# Designing a nanobody against a nucleotidyltransferase domain

The starting design is a nanobody (VHH) set against an acidic face of its target, a polymerase beta nucleotidyltransferase domain-containing protein from Synechococcales. Every structure and outcome here is computed, with nothing measured in a lab.

Target: MTASTEPIKTGIPGLPAEVTTQVLERIRRDPEVLRVTLYGSRALGRYRSGSDIDLCLEAPALDLGEVLLLGAELDDLLLPWRIDLQLQHLIDHPTLLKHIARAGVVLWEQPGAS

Starting nanobody: QVQLQESGGGLVQAGGSLRLSCAASGSTDNIKKMGWYRQAPGKEREFVATITRDGNTYYADSVKGRFTISRDNAKNTVYLQMNSLKPEDTAVYYCAVKRLSEDNPYRYEFYWGQGTQVTVSS

Modelled complex:
Amino acid sequence: MTASTEPIKTGIPGLPAEVTTQVLERIRRDPEVLRVTLYGSRALGRYRSGSDIDLCLEAPALDLGEVLLLGAELDDLLLPWRIDLQLQHLIDHPTLLKHIARAGVVLWEQPGAS
Amino acid sequence: QVQLQESGGGLVQAGGSLRLSCAASGSTDNIKKMGWYRQAPGKEREFVATITRDGNTYYADSVKGRFTISRDNAKNTVYLQMNSLKPEDTAVYYCAVKRLSEDNPYRYEFYWGQGTQVTVSS
């Protein structure tokens, strides 16, 4: 099994550091995921304690079914926050794409993905 | 479980070509996709190409246009045709299979080959 050892760039605002680690370690078990970007209220600093964790994956080889199963794996962490996963290449909402581009916070990426 | 056997690596001059093969055996019924990854000395393993059971292909930008992945579903075998090779393509190339776990239907598992060395000399 090959998993990236690149360090996490930053933590998810408003969450314990170990929660960021748990979420990202589960996601990057899939070597097809190239980048994880936080968006939404937590990326904007406008979150409440119960706000969702909104993540955008750069993973051009993944399809919707694969990301749905990854989401189910994250649900098995039994965290008190809902985790929403989006595949960047499947987003067809221009406002969301602009938000991610302007305000998204890269939490982790594979080496050489700058 | 899934067993993978790679072949086709070797030493080649820049601009040359190689064809890698990988045969999968064992529990192959639930294979979602097969693919190739590579690891150069001192670097992390990186994605190269993948092909789904239905024949859809995805490539890393660094190999697009030069490498072609293909699959023989009857033989559960994946191929990587590597053309216009460059010294920066030098790496150990690993075959990988992504399949649904037999023990947990909510998780995909990756199975990896032992790797085959590709060396591109100037």

Numbering is sequential along each chain and follows no antibody scheme.

The binder's Lys32 and Lys33 in CDR1 and Lys98 in CDR3 form salt bridges to a target cluster of Asp30, Glu32, Asp63 and Glu66. Binder aromatics cover the surrounding loops and a helix, while framework residues reach the target's N-terminus and Pro111. Each round modifies the best design so far, the incumbent, and is compared with it.

## 1. What do Y58E and F110Y do together?

The binder's Tyr58 in CDR2 rests on target Pro60 and Ala61, and its Phe110 in CDR3 covers target Asp30, Pro31 and Glu32. The variant scores below the incumbent and is dropped. Its pose is too uncertain to read contacts from. Glutamate may suit the nonpolar patch poorly, but either replacement could be responsible.

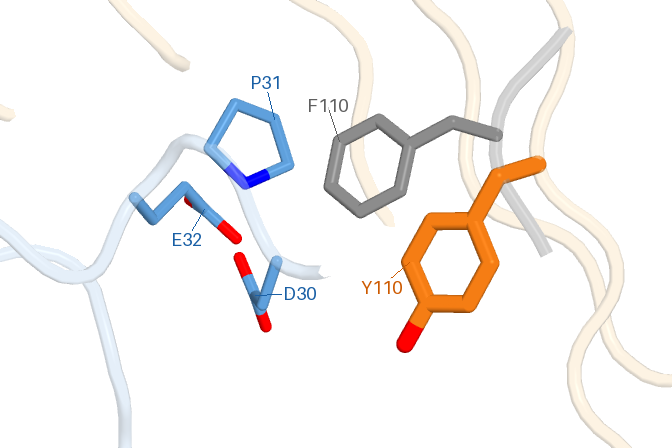
F110Y laid onto the earlier pose by Asp30, Pro31 and Glu32, with the old side chain gray, the new one orange and target residues blue. In every panel, a dashed line is a polar contact in that particular model; the text goes by what most predictions agree on, which may be fewer bonds.

## 2. How does Y106F fare?

Tyr106 in the binder's CDR3 grazes Leu69 and Glu73 on a target helix. The prediction is essentially unchanged, so the incumbent stays. Phenylalanine settles against Leu69, and the missing hydroxyl appears to matter little.

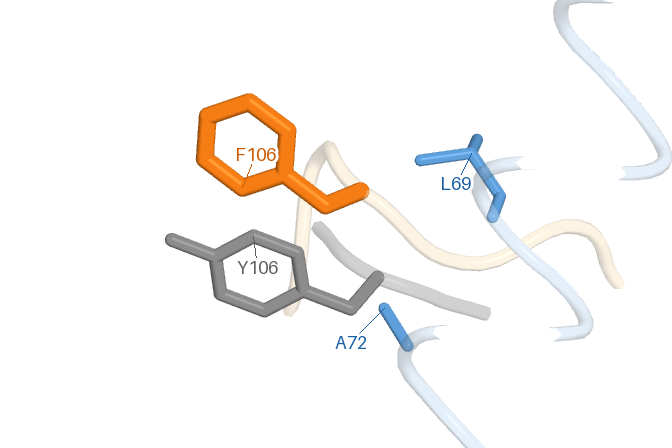
Y106F near target Leu69 and Ala72.

## 3. What follows from K98Y and F110L?

The binder's Lys98 bridges target Asp30, Glu32 and Glu66, while its Phe110 lies over Pro31 and the flanking acids. The pair brings a large predicted loss and is discarded. No reliable pose emerges. Removing a positive charge from among three carboxylates is a likely cause, though the smaller leucine may contribute.

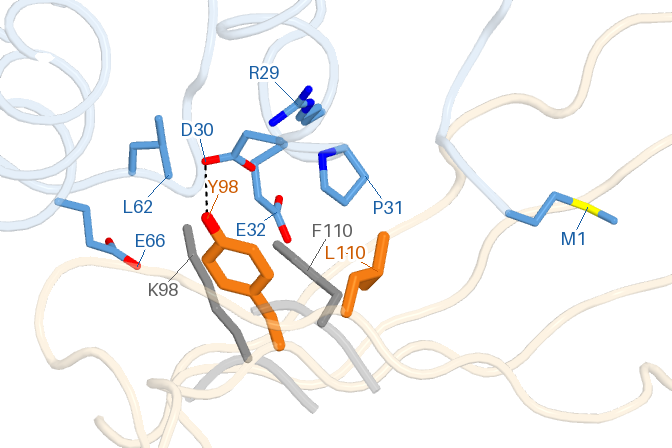
K98Y and F110L among target residues including Asp30, Pro31, Glu32 and Glu66.

## 4. What comes of R53S, D103A and F110H?

The binder's Arg53 in CDR2 and Asp103 in CDR3 make no lasting target contact, whereas Phe110 covers the target's Pro31 loop. The variant scores level with the incumbent and is not kept. Serine and alanine also stay clear, and histidine retains only the Pro31 contact. A ring on that proline may be enough.

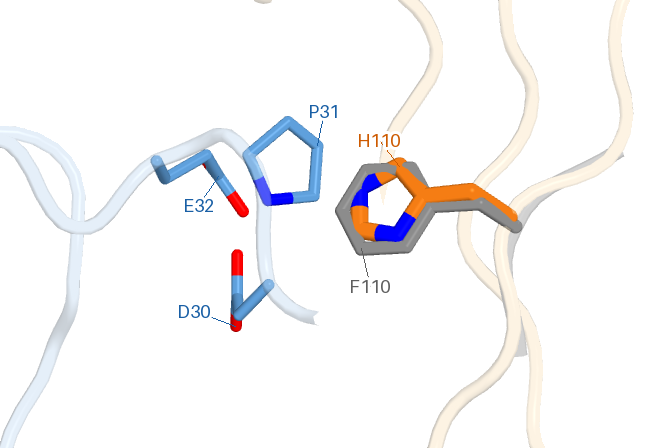
F110H beside target Asp30, Pro31 and Glu32.

## 5. What is the effect of K98N and Y108I?

In the binder's CDR3, Lys98 pairs with the acidic cluster and Tyr108 leans on target Glu66 and Leu69. These replacements are predicted to destabilize the complex severely and are dropped. The binder's placement becomes uncertain. Neutral asparagine cannot form salt bridges and isoleucine lacks a broad ring, but their effects cannot be separated.

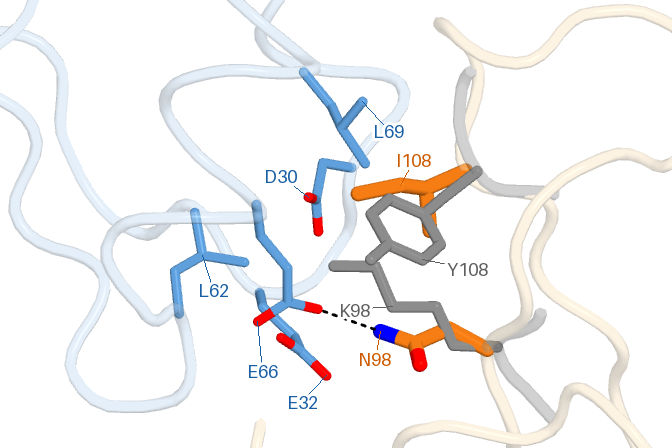
K98N and Y108I near target Asp30, Glu32, Glu66 and Leu69.

## 6. How does K33R compare?

The binder's Lys33 packs against target Glu32, forms salt bridges to Glu32 and Glu66, and hydrogen-bonds to the Ala61 backbone. The replacement is predicted to stabilize the complex and gives a new incumbent.

Arginine keeps those polar links and now packs against Ala61. Its broad guanidinium group probably serves several oxygen partners more easily than lysine's single amine. Elsewhere, binder Glu44 and Phe47 gain contact with target Glu6 and Leu34, respectively, while binder Arg107 leaves Glu73.

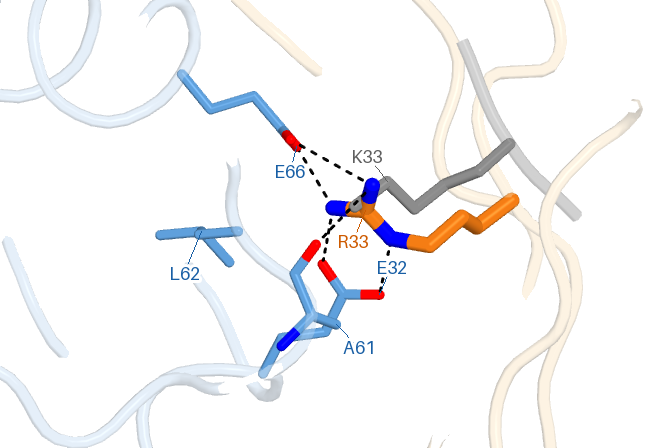
K33R with target Glu32, Ala61, Leu62 and Glu66.

## 7. What happens with R33T?

The binder's Arg33 links target Glu32, Glu66 and Ala61. Threonine scores below it, so arginine stays. The short, neutral side chain touches and hydrogen-bonds to Glu32 but loses the other partners, suggesting that reach and charge both help. Binder Lys32 picks up a salt bridge to Glu66, and the framework adds contacts, apparently without making up the difference.

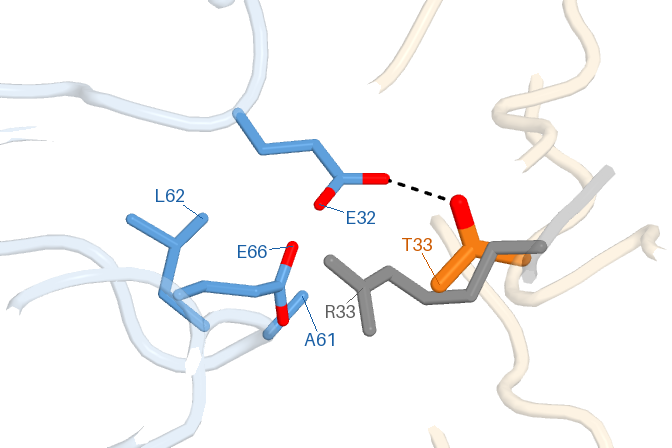
R33T with target Glu32, Ala61, Leu62 and Glu66.

## 8. What does Y58D do?

The binder's Tyr58 lays its ring against target Pro60 and Ala61. Aspartate causes a large predicted loss and is rejected. The model finds no dependable pose. This lone replacement implicates the position directly: a short acid probably covers the nonpolar patch poorly and adds negative charge near an already acidic surface.

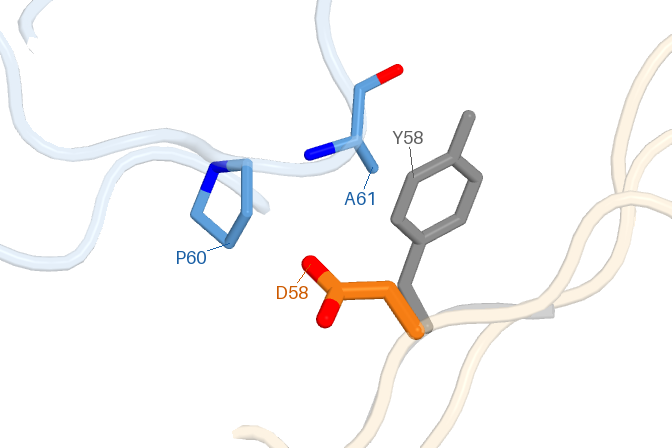
Y58D laid onto the earlier pose beside target Pro60 and Ala61.

## 9. What do T52S and Y106E do together?

Thr52 in the binder's CDR2 has no consistent target contact, and Tyr106 now rests on target Leu69. The variant scores above the incumbent, and both replacements carry forward. Ser52 remains clear of the target, Glu106 only brushes Leu69, and framework Glu46 gains a hydrogen bond to the backbone of target Gly112. These contacts do not readily explain the gain or assign it to either replacement.

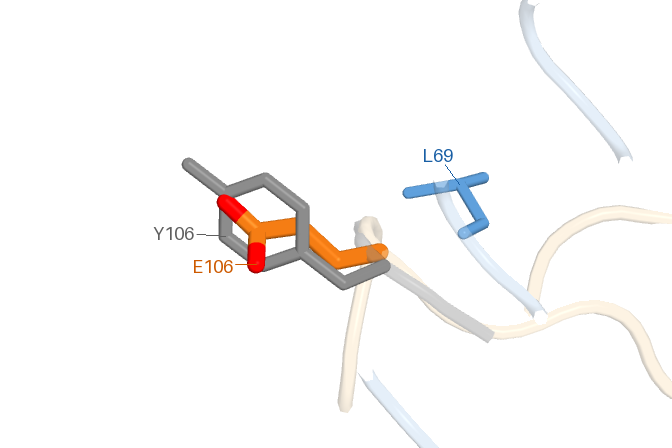
Y106E beside target Leu69.

## 10. How does K32L fare?

The binder's Lys32 forms a salt bridge with target Asp63 and lies against Glu66. Leucine is predicted to destabilize the complex greatly, so lysine remains. No trustworthy pose is found. Leucine offers a hydrocarbon surface but no charge, which suggests that pairing with Asp63 is an important part of lysine's role.

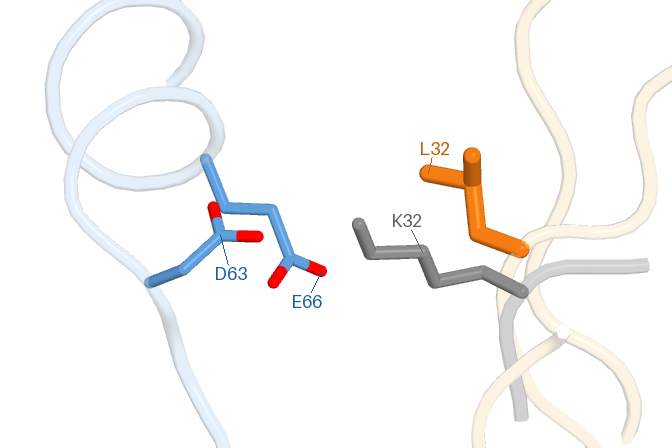
K32L near target Asp63 and Glu66.

## 11. What follows from K32Y and E106G?

The binder's Lys32 meets target Asp63 and Glu66, while its Glu106 skims Leu69. The variant scores far below the incumbent and is set aside. Its binding arrangement is unresolved. Losing the charge at position 32 would fit round 10, although glycine could also loosen CDR3.

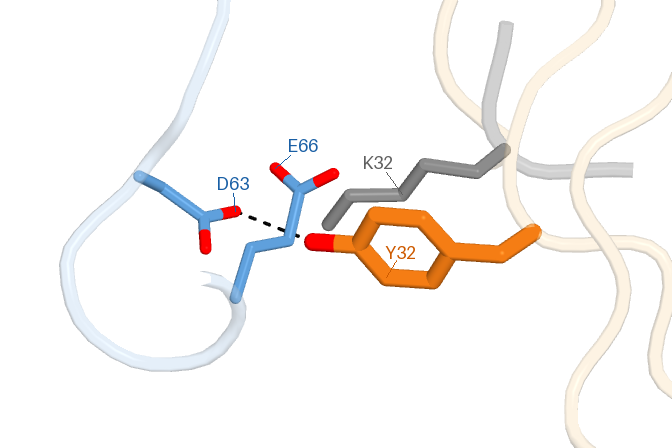
K32Y near target Asp63 and Glu66.

## 12. What is the effect of T28I?

Thr28 in the binder's CDR1 has no persistent contact with the target. There is no appreciable predicted gain or loss, and the incumbent stands. Isoleucine also stays out of contact, so its extra nonpolar surface presumably has nothing to cover.

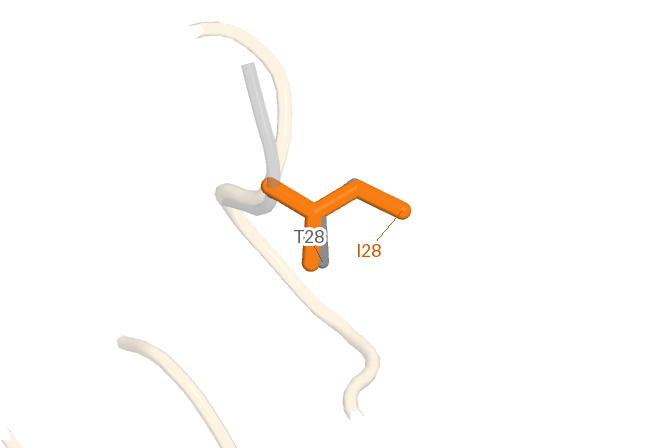
T28I, with no target residue close enough to draw.

## 13. What comes of R33Y, Y58G and E106L?

The binder's Arg33 engages target Glu32, Glu66 and Ala61, its Tyr58 covers Pro60 and Ala61, and its Glu106 grazes Leu69. A large predicted loss rules out the combination. The pose is unreliable. Removing both a charge and the ring at position 58 plausibly costs two anchors, but no single replacement can be blamed.

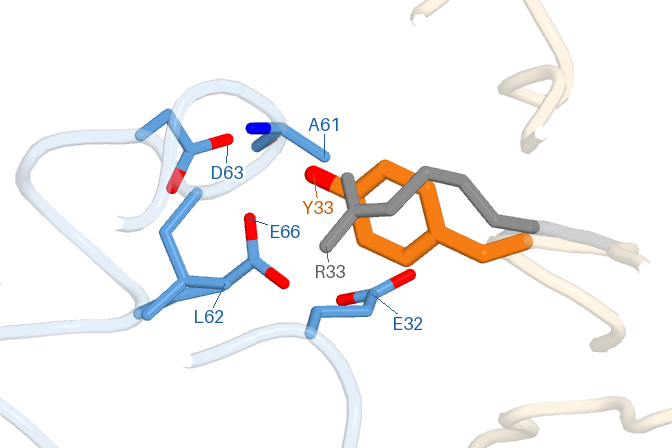
R33Y laid onto the earlier pose near target Glu32, Ala61, Asp63 and Glu66.

## 14. How do Y58W, L100R and P105Y compare?

The binder's Tyr58 sits on target Pro60 and Ala61, while Leu100 and Pro105 in CDR3 make no regular contact. Together the replacements give a predicted gain, and all three enter the incumbent.

Trp58 keeps the packing and adds a hydrogen bond to the Pro60 backbone, a natural role for a large ring bearing an NH donor. Binder Glu46 also gains contact with target Pro111. Arg100 and Tyr105 form no stable contacts, but they could affect overall charge or loop shape, so tryptophan cannot take sole credit.

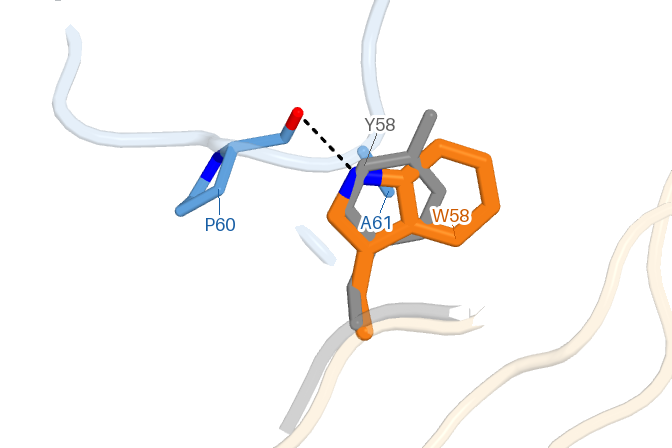
Y58W against target Pro60 and Ala61.

## 15. What happens with K32L and R33Y?

The binder's Lys32 and Arg33 supply CDR1's salt bridges to target Asp63, Glu32 and Glu66. This variant scores far below the incumbent and is discarded. It cannot be placed with confidence. Both charges are gone, and K32L alone was very costly in round 10, so little is learned about tyrosine itself.

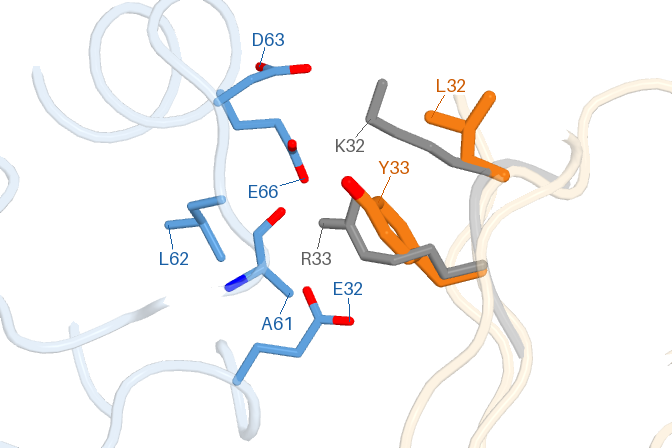
K32L and R33Y laid onto the earlier pose near target Glu32, Ala61, Asp63 and Glu66.

## 16. What do R33L and K98D do together?

The binder's Arg33 and Lys98 share target Glu32 and Glu66, and Lys98 also reaches Asp30. The pair is predicted to destabilize the complex sharply and is not kept. No clear pose results. One positive charge is removed and the other reversed, probably leaving aspartate repelled by the target's acids.

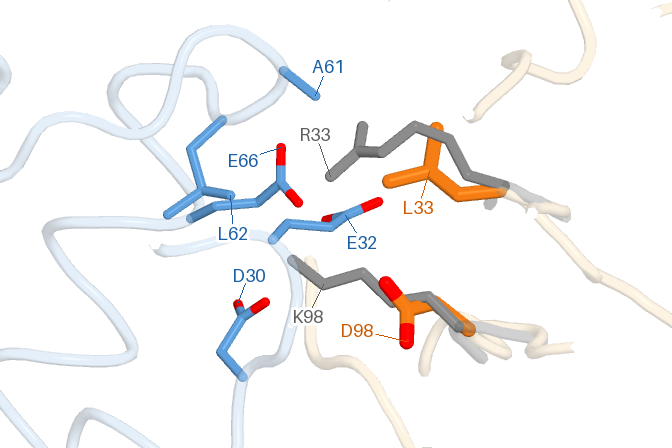
R33L and K98D near target Asp30, Glu32, Ala61 and Glu66.

## 17. What follows from R33N and K98H?

The binder's Arg33 and Lys98 form salt bridges into the target's Asp30, Glu32 and Glu66 cluster. The result is a large predicted loss, and the incumbent holds. The pose is again uncertain. Asparagine is neutral and histidine mostly so at neutral pH, suggesting that shorter hydrogen-bonding groups cannot stand in for this charged pair.

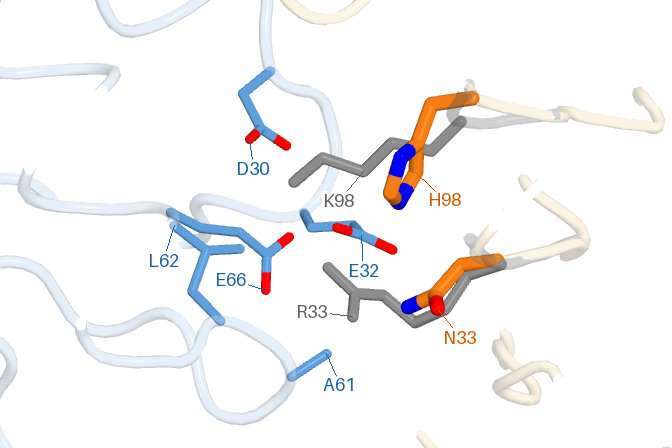
R33N and K98H near target Asp30, Glu32, Ala61 and Glu66.

## The resulting design

The overall best comes from round 14 and carries K33R, T52S, Y58W, L100R, P105Y and Y106E. It scores far above the start, with a confidently predicted interface.

Final nanobody: QVQLQESGGGLVQAGGSLRLSCAASGSTDNIKRMGWYRQAPGKEREFVATISRDGNTWYADSVKGRFTISRDNAKNTVYLQMNSLKPEDTAVYYCAVKRRSEDNYERYEFYWGQGTQVTVSS

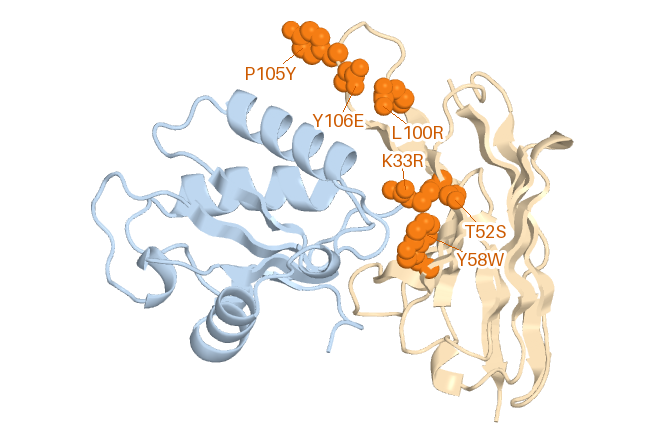
The whole final complex, with the target pale blue, the binder pale orange and side chains that differ from the start as orange spheres.

## What this target wants from a binder

Above all, the predictions favor long, positive side chains facing the acidic cluster. That means binder Lys32 for target Asp63, arginine over lysine or threonine at position 33 for Glu32 and Glu66, and Lys98 for Asp30, Glu32 and Glu66. Every variant lacking Lys98 fares much worse, though each also carries another replacement.

Around these charges, the favored design has rings: tryptophan or tyrosine at binder position 58 on target Pro60 and Ala61, Tyr108 on Glu66 and Leu69, and Phe110 on Pro31, where histidine appears tolerable. The framework adds modelled support, with binder Tyr37 and Trp112 on target Pro31, Phe47 on Leu34, Glu44 paired with Arg28, and Glu46 by Pro111 and Gly112.

Binder positions 28, 53, 103 and 106 appear more permissive. The predictions argue against neutralizing or reversing the charges at 32, 33 and 98, and against trading the ring at 58 for an acid.